Substitutions in a minibinder against YbeY

The target was the bacterial endoribonuclease YbeY.

Target sequence: MPVTVLARRRIHGLRTRPLGDFVERALEHLGQASAEVCVSLVSDAEIQALNRQYRHKDRPTDVLAFPVREGERIPGDEQHLGDVVISVDTARRQAEEHGRSLEEELATLLIHGLLHLLGYDHERSPAEARKMRQLERRLAATVGPLRLRGEFLT

Starting minibinder: GKKKRIEFPLPDSGDTFIIEADVDKLTERKARRLFKRTIGPFVKKSEAEEEETFQAFMKAIRRARQ

Backbone model:
């Protein structure tokens, strides 16, 4: 099933095809190959507006996940799993703090968002948080790298 | 259908959104959900201007289907 990707061209120089391919591989490894997902790479300002509107928090965040149960039903949309929105601005800062590439940080955030769409919730219990982190590491190791040509970033 | 690449320029900013999607499955309701999760909050001058921008977004999607 197709993954929809939206990103700003000028801000980040990112290619959308590798993002879509990565998310499709991750969904396949999660047993969700027929799922439809929308993934959006946005700025801090854009995700702050979303966070304010939908979470009542007027600040940027790294990722927002919108499971299908949080929106209006759309007839004929039964394969839709939800939407993942990532701030590339925050991801860049976190990549520097974590000592890894933007591509590695985005892959981590994408996997995290997808697991939230599937109902994993690291805040439910310490045991669930550990299982979610273990699954995230396993997926990062098996899905293969996200390659966005991060050398265009300065 | 297969994925298509749509370039949607924003008239006020000189920036462009790149959308890769199966445009045959990107119905108006699904497109509005995507728009509200990305473009809409950012172009929020008025409800009328937001709707006008959304209709331009739908025209870009419909052109990509052809």
């Amino acid at each position: 099933m197709p993954v929809t990707v939206l990103a700003r061209r000028r801000i980040h120089g990112l290619r959308t095809r590798p993002l879509g391919d990565f998310v499709e591989r991750a969904l396949e490894h999660l047993g969700q190959a027929s799922a439809e997902v929308c993934v959006s790479l946005v700025s801090d300002a854009e995700i702050q507006a979303l966070n304010r509107q939908y979470r009542h928090k007027d600040r940027p965040t790294d990722v927002l996940a919108f499971p299908v149960r949080e929106g209006e039903r759309i007839p004929g949309d039964e394969q839709h799993l939800g939407d993942v929105v990532i701030s590339v601005d925050t991801a860049r800062r976190q990549a520097e703090e974590h000592g890894r590439s933007l591509e590695e940080e985005l892959a981590t955030l994408l996997i995290h968002g997808l697991l939230h769409l599937l109902g994993y919730d690291h805040e439910r219990s310490p045991a669930e948080a550990r299982k979610m982190r273990q699954l995230e590491r396993r997926l990062a190791a098996t899905v293969g790298p996200l390659r966005l040509r991060g050398e265009f970033l300065t | 259908g297969k994925k298509k690449r749509i370039e949607f320029p924003l008239p006020d900013s000189g920036d462009t959104f790149i959308i890769e999607a199966d445009v045959d499955k990107l119905t108006e309701r699904k497109a509005r959900r995507l728009f509200k999760r990305t473009i809409g909050p950012f172009v929020k001058k008025s409800e009328a201007e937001e709707e006008e921008t959304f209709q331009a977004f739908m025209k870009a999607i419909r052109r990509a289907r052809q």

All structures and effects here were computed, not measured, and each outcome rests on a score for the predicted interface.

We began with the starting design as the reference and the binder substitutions K3R/R5N/I19V/E20D. K3 had reached the target's V3 backbone and E24, R5 lay near its like-charged R9, and I19 rested on its L6. E20, in the second strand, paired with the target's V5 backbone and held its T16 and R17. The set was predicted to be about neutral, so the reference stayed. D20 kept the backbone pairing but lost the target's R17, while R3 gained a salt bridge to its D21 and N5 a hydrogen bond to its T16. Gains and losses may have cancelled.

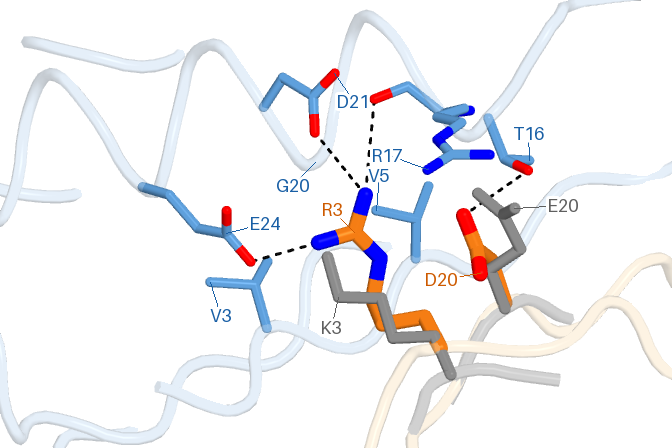
Binder E20D and K3R near target V5, T16, R17, D21 and E24, with old side chains gray, new ones orange and target residues blue. Dashes in these pictures mark polar contacts in a single prediction; only those that persist from model to model count as bonds in the text.

Next came D22E/R37E/F42Y. The binder's loop residue D22 had only grazed the target's P2. In the first helix, R37 had contacted the target's Y54 and F66 and formed a salt bridge with its D83, while F42 lay against its A45 and E46. This variant was predicted to impair binding severely. It could not be placed reliably on the target, so we had no new contacts to inspect. A negative charge facing the target's D83 was one plausible cause.

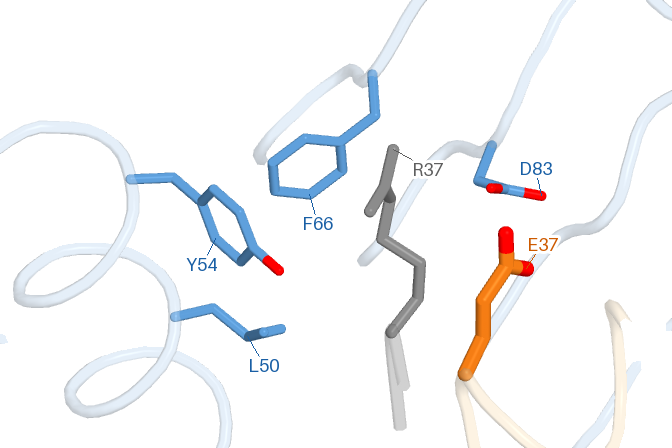
Binder R37E with target L50, Y54, F66 and D83.

P41Y/F42R changed neighbours in that helix, where proline had rested on the target's A49 and L50, and phenylalanine on its A45 and E46. The modelled interaction got weaker. Y41 hydrogen-bonded to the target's R52 but left L50. R42 formed a salt bridge with the target's E46, yet also approached its R8. With opposite charges so close together, a charged side chain there probably bought attraction at the price of repulsion.

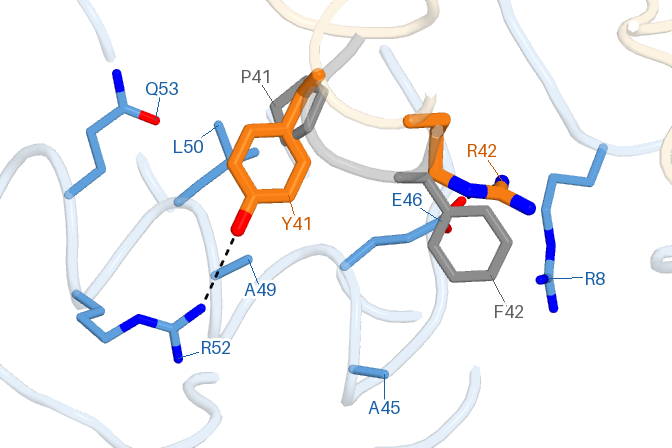
Binder P41Y and F42R among target R8, E46, A49, L50 and R52.

In D15F/T16D/E20H/R33K, the binder's D15 had formed a salt bridge with the target's R8, and the binder's T16 had paired with the target's R9 backbone. E20 had held the target's T16 and R17, and R33 its D77 and H80. The combination was predicted to be strongly deleterious, and no dependable bound structure emerged. Removing acids that faced target arginines was a likely contributor, though no single substitution could be blamed.

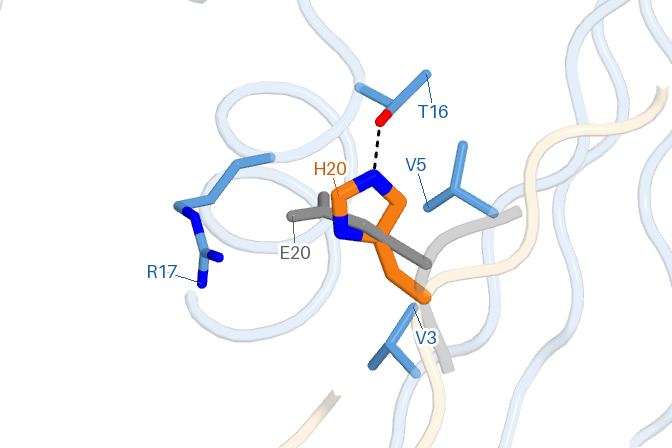
Binder E20H with target V3, V5, T16 and R17.

We then came to K3V/F17W/E20T/R37M. Binder K3, E20 and R37 had formed salt bridges with target E24, R17 and D83, respectively, and binder F17 had covered target L6, R8 and E46. This variant was inferior by the score. W17 added contact with the target's A7, and M37 still touched its F66, but those salt bridges were gone. Although the binder's R33 moved over to the target's D83, the new contacts apparently did not repay the losses.

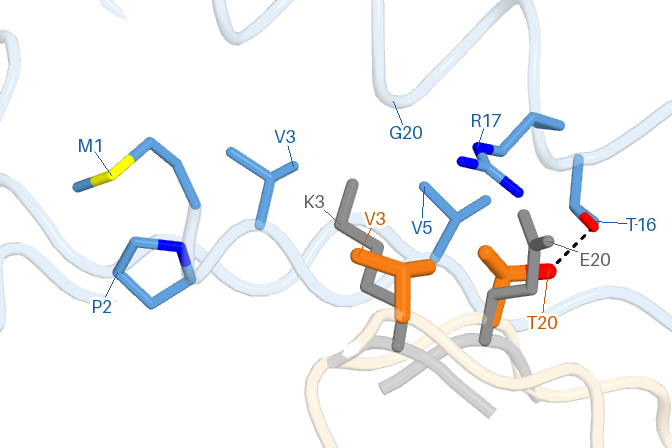
Binder E20T and K3V near target V3, V5, T16 and R17.

E7G/E20S replaced the glutamates that had paired with the target's R9 and R17. These substitutions were expected to hurt. G7 made no lasting contact, and S20 kept only the backbone pairing with the target's V5. That suggested strand pairing alone was not enough: the acidic side chains probably helped by meeting the arginines. Glycine may also have loosened the binder's first strand.

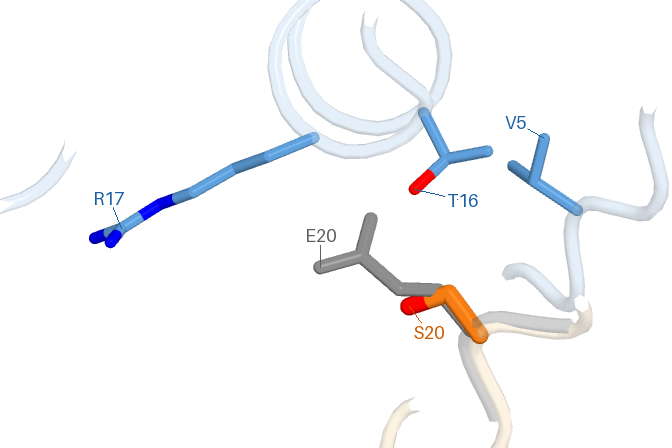
Binder E20S beside target V5, T16 and R17.

The next variant was K3I/D15H/K25P. The binder's K3 had contacted target V3 and E24, its D15 had paired with target R8, and its K25 had brushed target P2 and E36. The modelled interaction became much weaker. I3 touched only the target's M1, H15 met its R8 through packing and a hydrogen bond without the salt bridge, and P25 had no consistent partner. Lost charge pairing was a likely reason, and proline may have strained the loop.

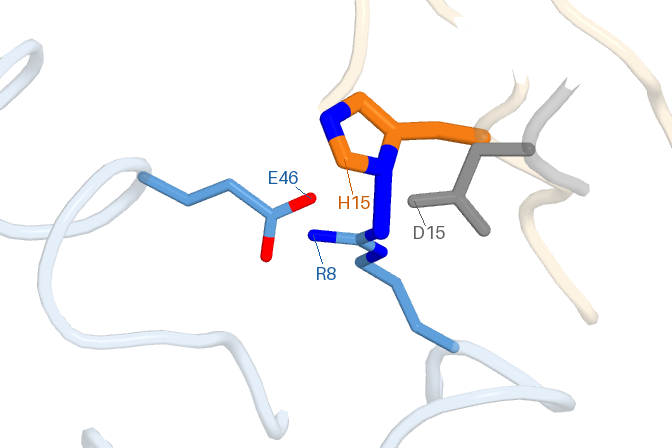
Binder D15H with target R8 and E46, the old binder superimposed on the new pose.

With I39F/P41T/K44W we returned to the helix and the loop after it. Binder I39 had barely reached target L6, P41 had rested on target A49 and L50, and K44 had no regular partner. The set was predicted to impair binding. F39 still only skimmed the target's L6, while neither T41 nor W44 held a contact. The added aromatic bulk found nothing to cover, and giving up the contacts at binder position 41 may have been the cost.

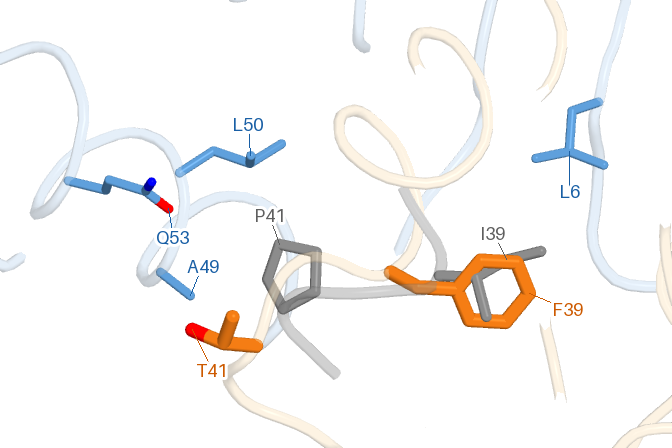
Binder P41T and I39F with target L6, A49, L50 and Q53.

In F17Y/R29M/K36R/T38V, the binder's F17 had lain on target L6, R8 and E46, its R29 on target I74, and its T38 on target L6. Its K36 had just skirted target L50 and Y54. The score was essentially unchanged, and the reference stood. Y17 lost the target's E46, R36 gained a salt bridge to its E72, and M29 and V38 kept the old packing, with V38 also reaching its S40. These looked like tolerated exchanges.

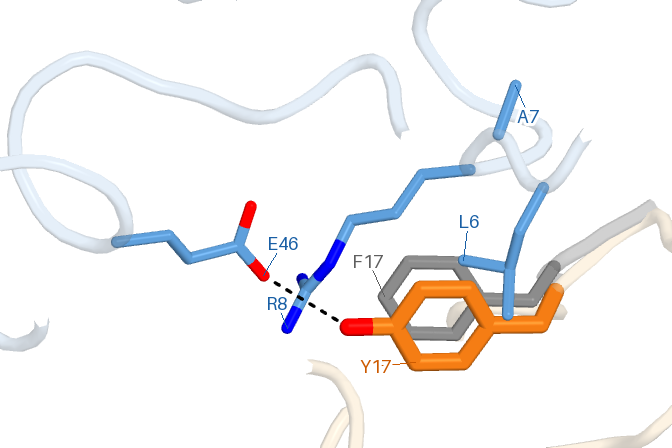
Binder F17Y against target L6, A7, R8 and E46.

S13D/T16N/A21G/R37K followed. Binder S13 had no stable contact, binder T16 had paired with the target's R9 backbone, and A21 had sat on target T4. R37 had engaged target Y54, F66 and D83. The variant was predicted to be deleterious. D13 gained a salt bridge to the target's R8, and N16 kept the pairing, but G21 hardly touched the target and K37 lost the hydrogen bond to its Y54. Asparagine and glycine are also poor strand formers, which may have mattered.

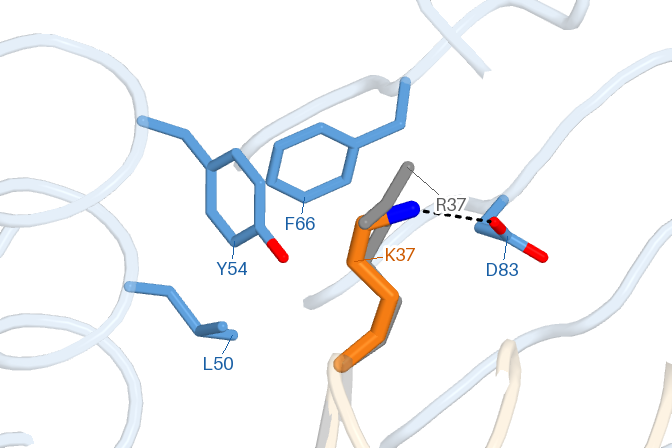
Binder R37K with target L50, Y54, F66 and D83.

Then came R33I/F42E/K44D. The binder's R33 had held target D77 and H80, its F42 had covered target A45 and E46, and its K44 had been free. This combination was far inferior by the score. I33 touched the target's I74 but offered no salt bridge, and D44 found no partner. E42 paired with the target's R8 while crowding its like-charged E46. This mirrored the earlier arginine, suggesting that neither charge suited binder position 42.

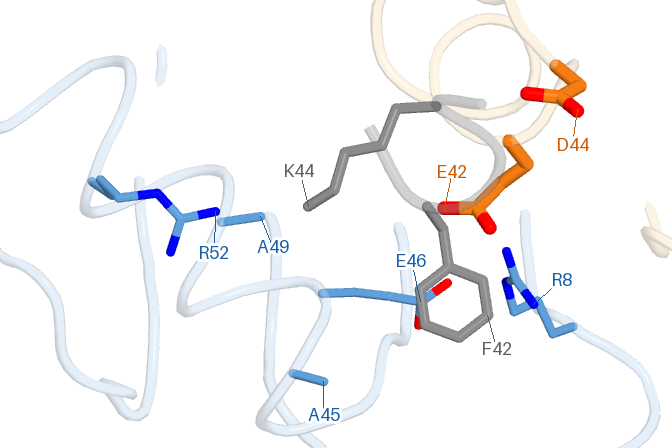
Binder F42E and K44D near target R8, A45, E46, A49 and R52.

D15E/I18V changed the second strand. Binder D15 had formed a salt bridge with target R8, while I18 had paired with the target's A7 backbone and leaned on its R9. The pair was predicted to improve binding and became the reference. V18 kept the same contacts, and E15 both retained the salt bridge and packed against the target's R8. Glutamate's extra length may have fitted the arginine better, although valine's share could not be separated.

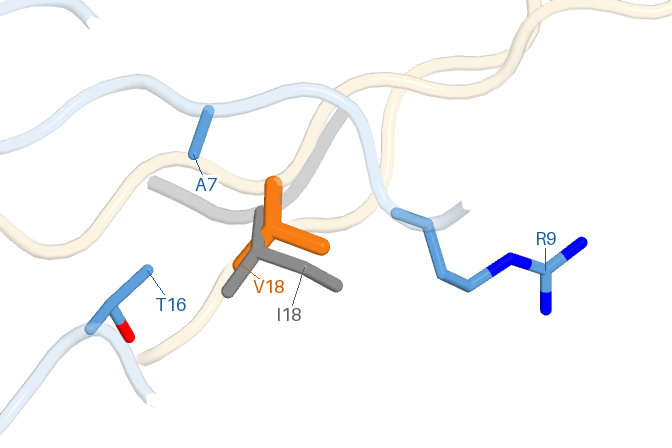
Binder I18V with target A7, R9 and T16.

On that background we examined K3R/T16V/I19L. Binder K3 had contacted target M1, V3 and E24, binder T16 had paired with and leaned on target R9, and I19 had rested on target L6. The modelled interaction got stronger, and these substitutions were carried forward. R3 kept only the salt bridge to the target's E24, V16 and L19 retained their partners, and the binder's F17 gained the target's A7. The contacts did not clearly explain the gain.

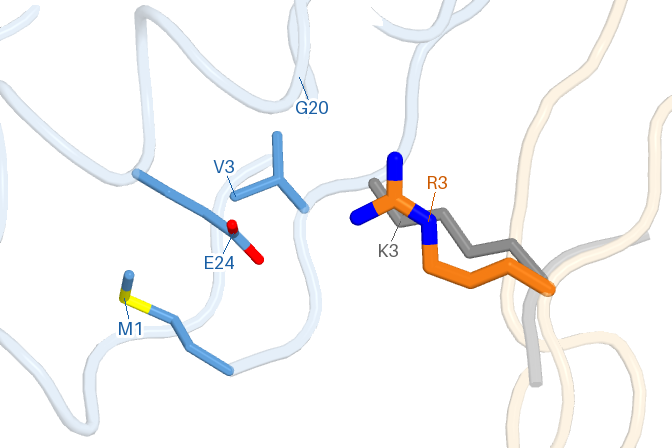
Binder K3R with target M1, V3, G20 and E24.

Next was K30Q/R37L/F42L. In the reference, binder K30 had formed salt bridges with target E36 and D77, R37 had engaged target F66 and D83, and F42 had lain on target A45 and E46. The predicted effect was roughly neutral, so nothing was adopted. Q30 hydrogen-bonded to the target's E36 and touched its H80, L37 nestled against its Y54, F66 and D83, and L42 met its R8 and E46. Packing seemed able to offset the lost salt bridges.

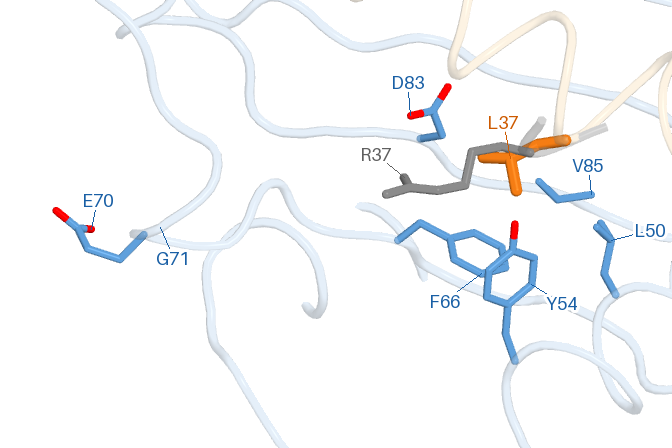
Binder R37L among target L50, Y54, F66, D83 and V85.

V16I/F42L altered the binder valine beside target R9 and the phenylalanine on target A45 and E46. It was expected to hurt considerably. I16 kept the same contacts, while L42 touched only the target's E46. The binder's F17, K36 and P41 lost contacts with target E46, Y54 and A49, respectively. The interface may have shifted slightly, but F42L had just appeared in a neutral variant, so neither substitution could be blamed alone.

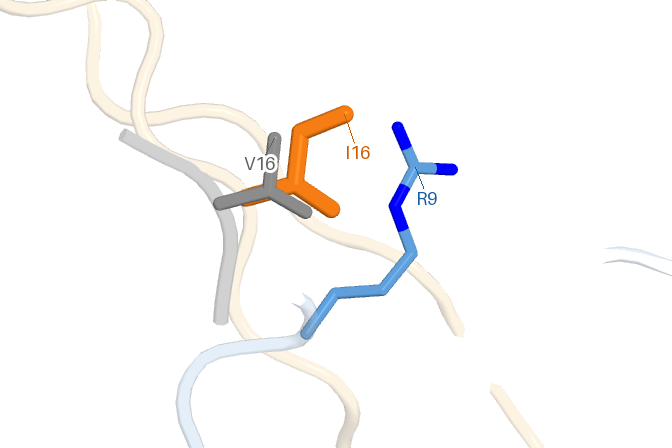
Binder V16I beside target R9.

In K25R/K30Q/R37L/P41L, binder K25 had lacked a steady partner, K30 had paired with target E36 and D77, R37 had met target F66 and D83, and P41 had rested on target A49, L50 and Q53. This set was predicted to be beneficial and became the reference. R25 formed a salt bridge with the target's E36, which Q30 also hydrogen-bonded. L37 packed against target Y54, F66, D83 and V85, and L41 against target E46 and L50. Compared with the neutral variant sharing K30Q/R37L, the gain could have come from R25, L41 or keeping F42.

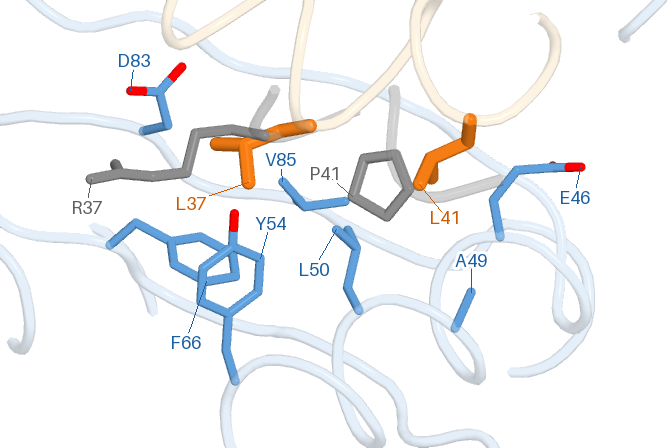
Binder R37L and P41L against target E46, L50, Y54, F66, D83 and V85.

That variant was the best overall. It carried K3R/D15E/T16V/I18V/I19L/K25R/K30Q/R37L/P41L and was far superior to the start by the score, with a confidently predicted interface.

Final minibinder: GKRKRIEFPLPDSGEVFVLEADVDRLTERQARRLFKLTIGLFVKKSEAEEEETFQAFMKAIRRARQ

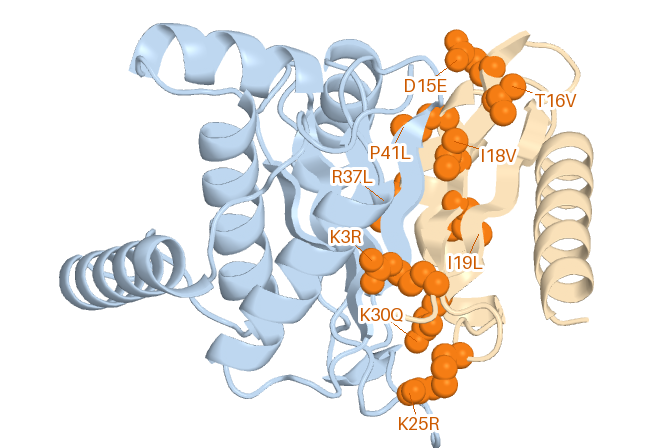
The final complex, with the target pale blue, the binder pale orange and side chains that differ from the start as orange spheres.

So what did this target want? The predictions favored a binder strand whose positions 16, 18 and 20 paired with the backbone of target R9, A7 and V5. They favored glutamates at binder positions 7, 15 and 20, facing target R9, R8 and R17, and a basic residue at position 3 for target E24. Binder F17, L19, L34 and T38 covered target L6. Along the helix and the loop before it, the best model used arginines at 25, 29 and 33 and glutamine at 30 to meet target E36, E72, D77 and D83. It placed leucine at 37 against target Y54 and F66, leucine at 41 against target L50, and phenylalanine at 42 against target R8 and E46.

The predictions disfavored variants that removed the strand acids, put glycine into a strand, made binder position 3 hydrophobic, replaced its R33, placed an acid at 37 or put either charge at 42. Because substitutions always came in groups, these preferences were inferences about combinations, and whether any design really binds remained untested.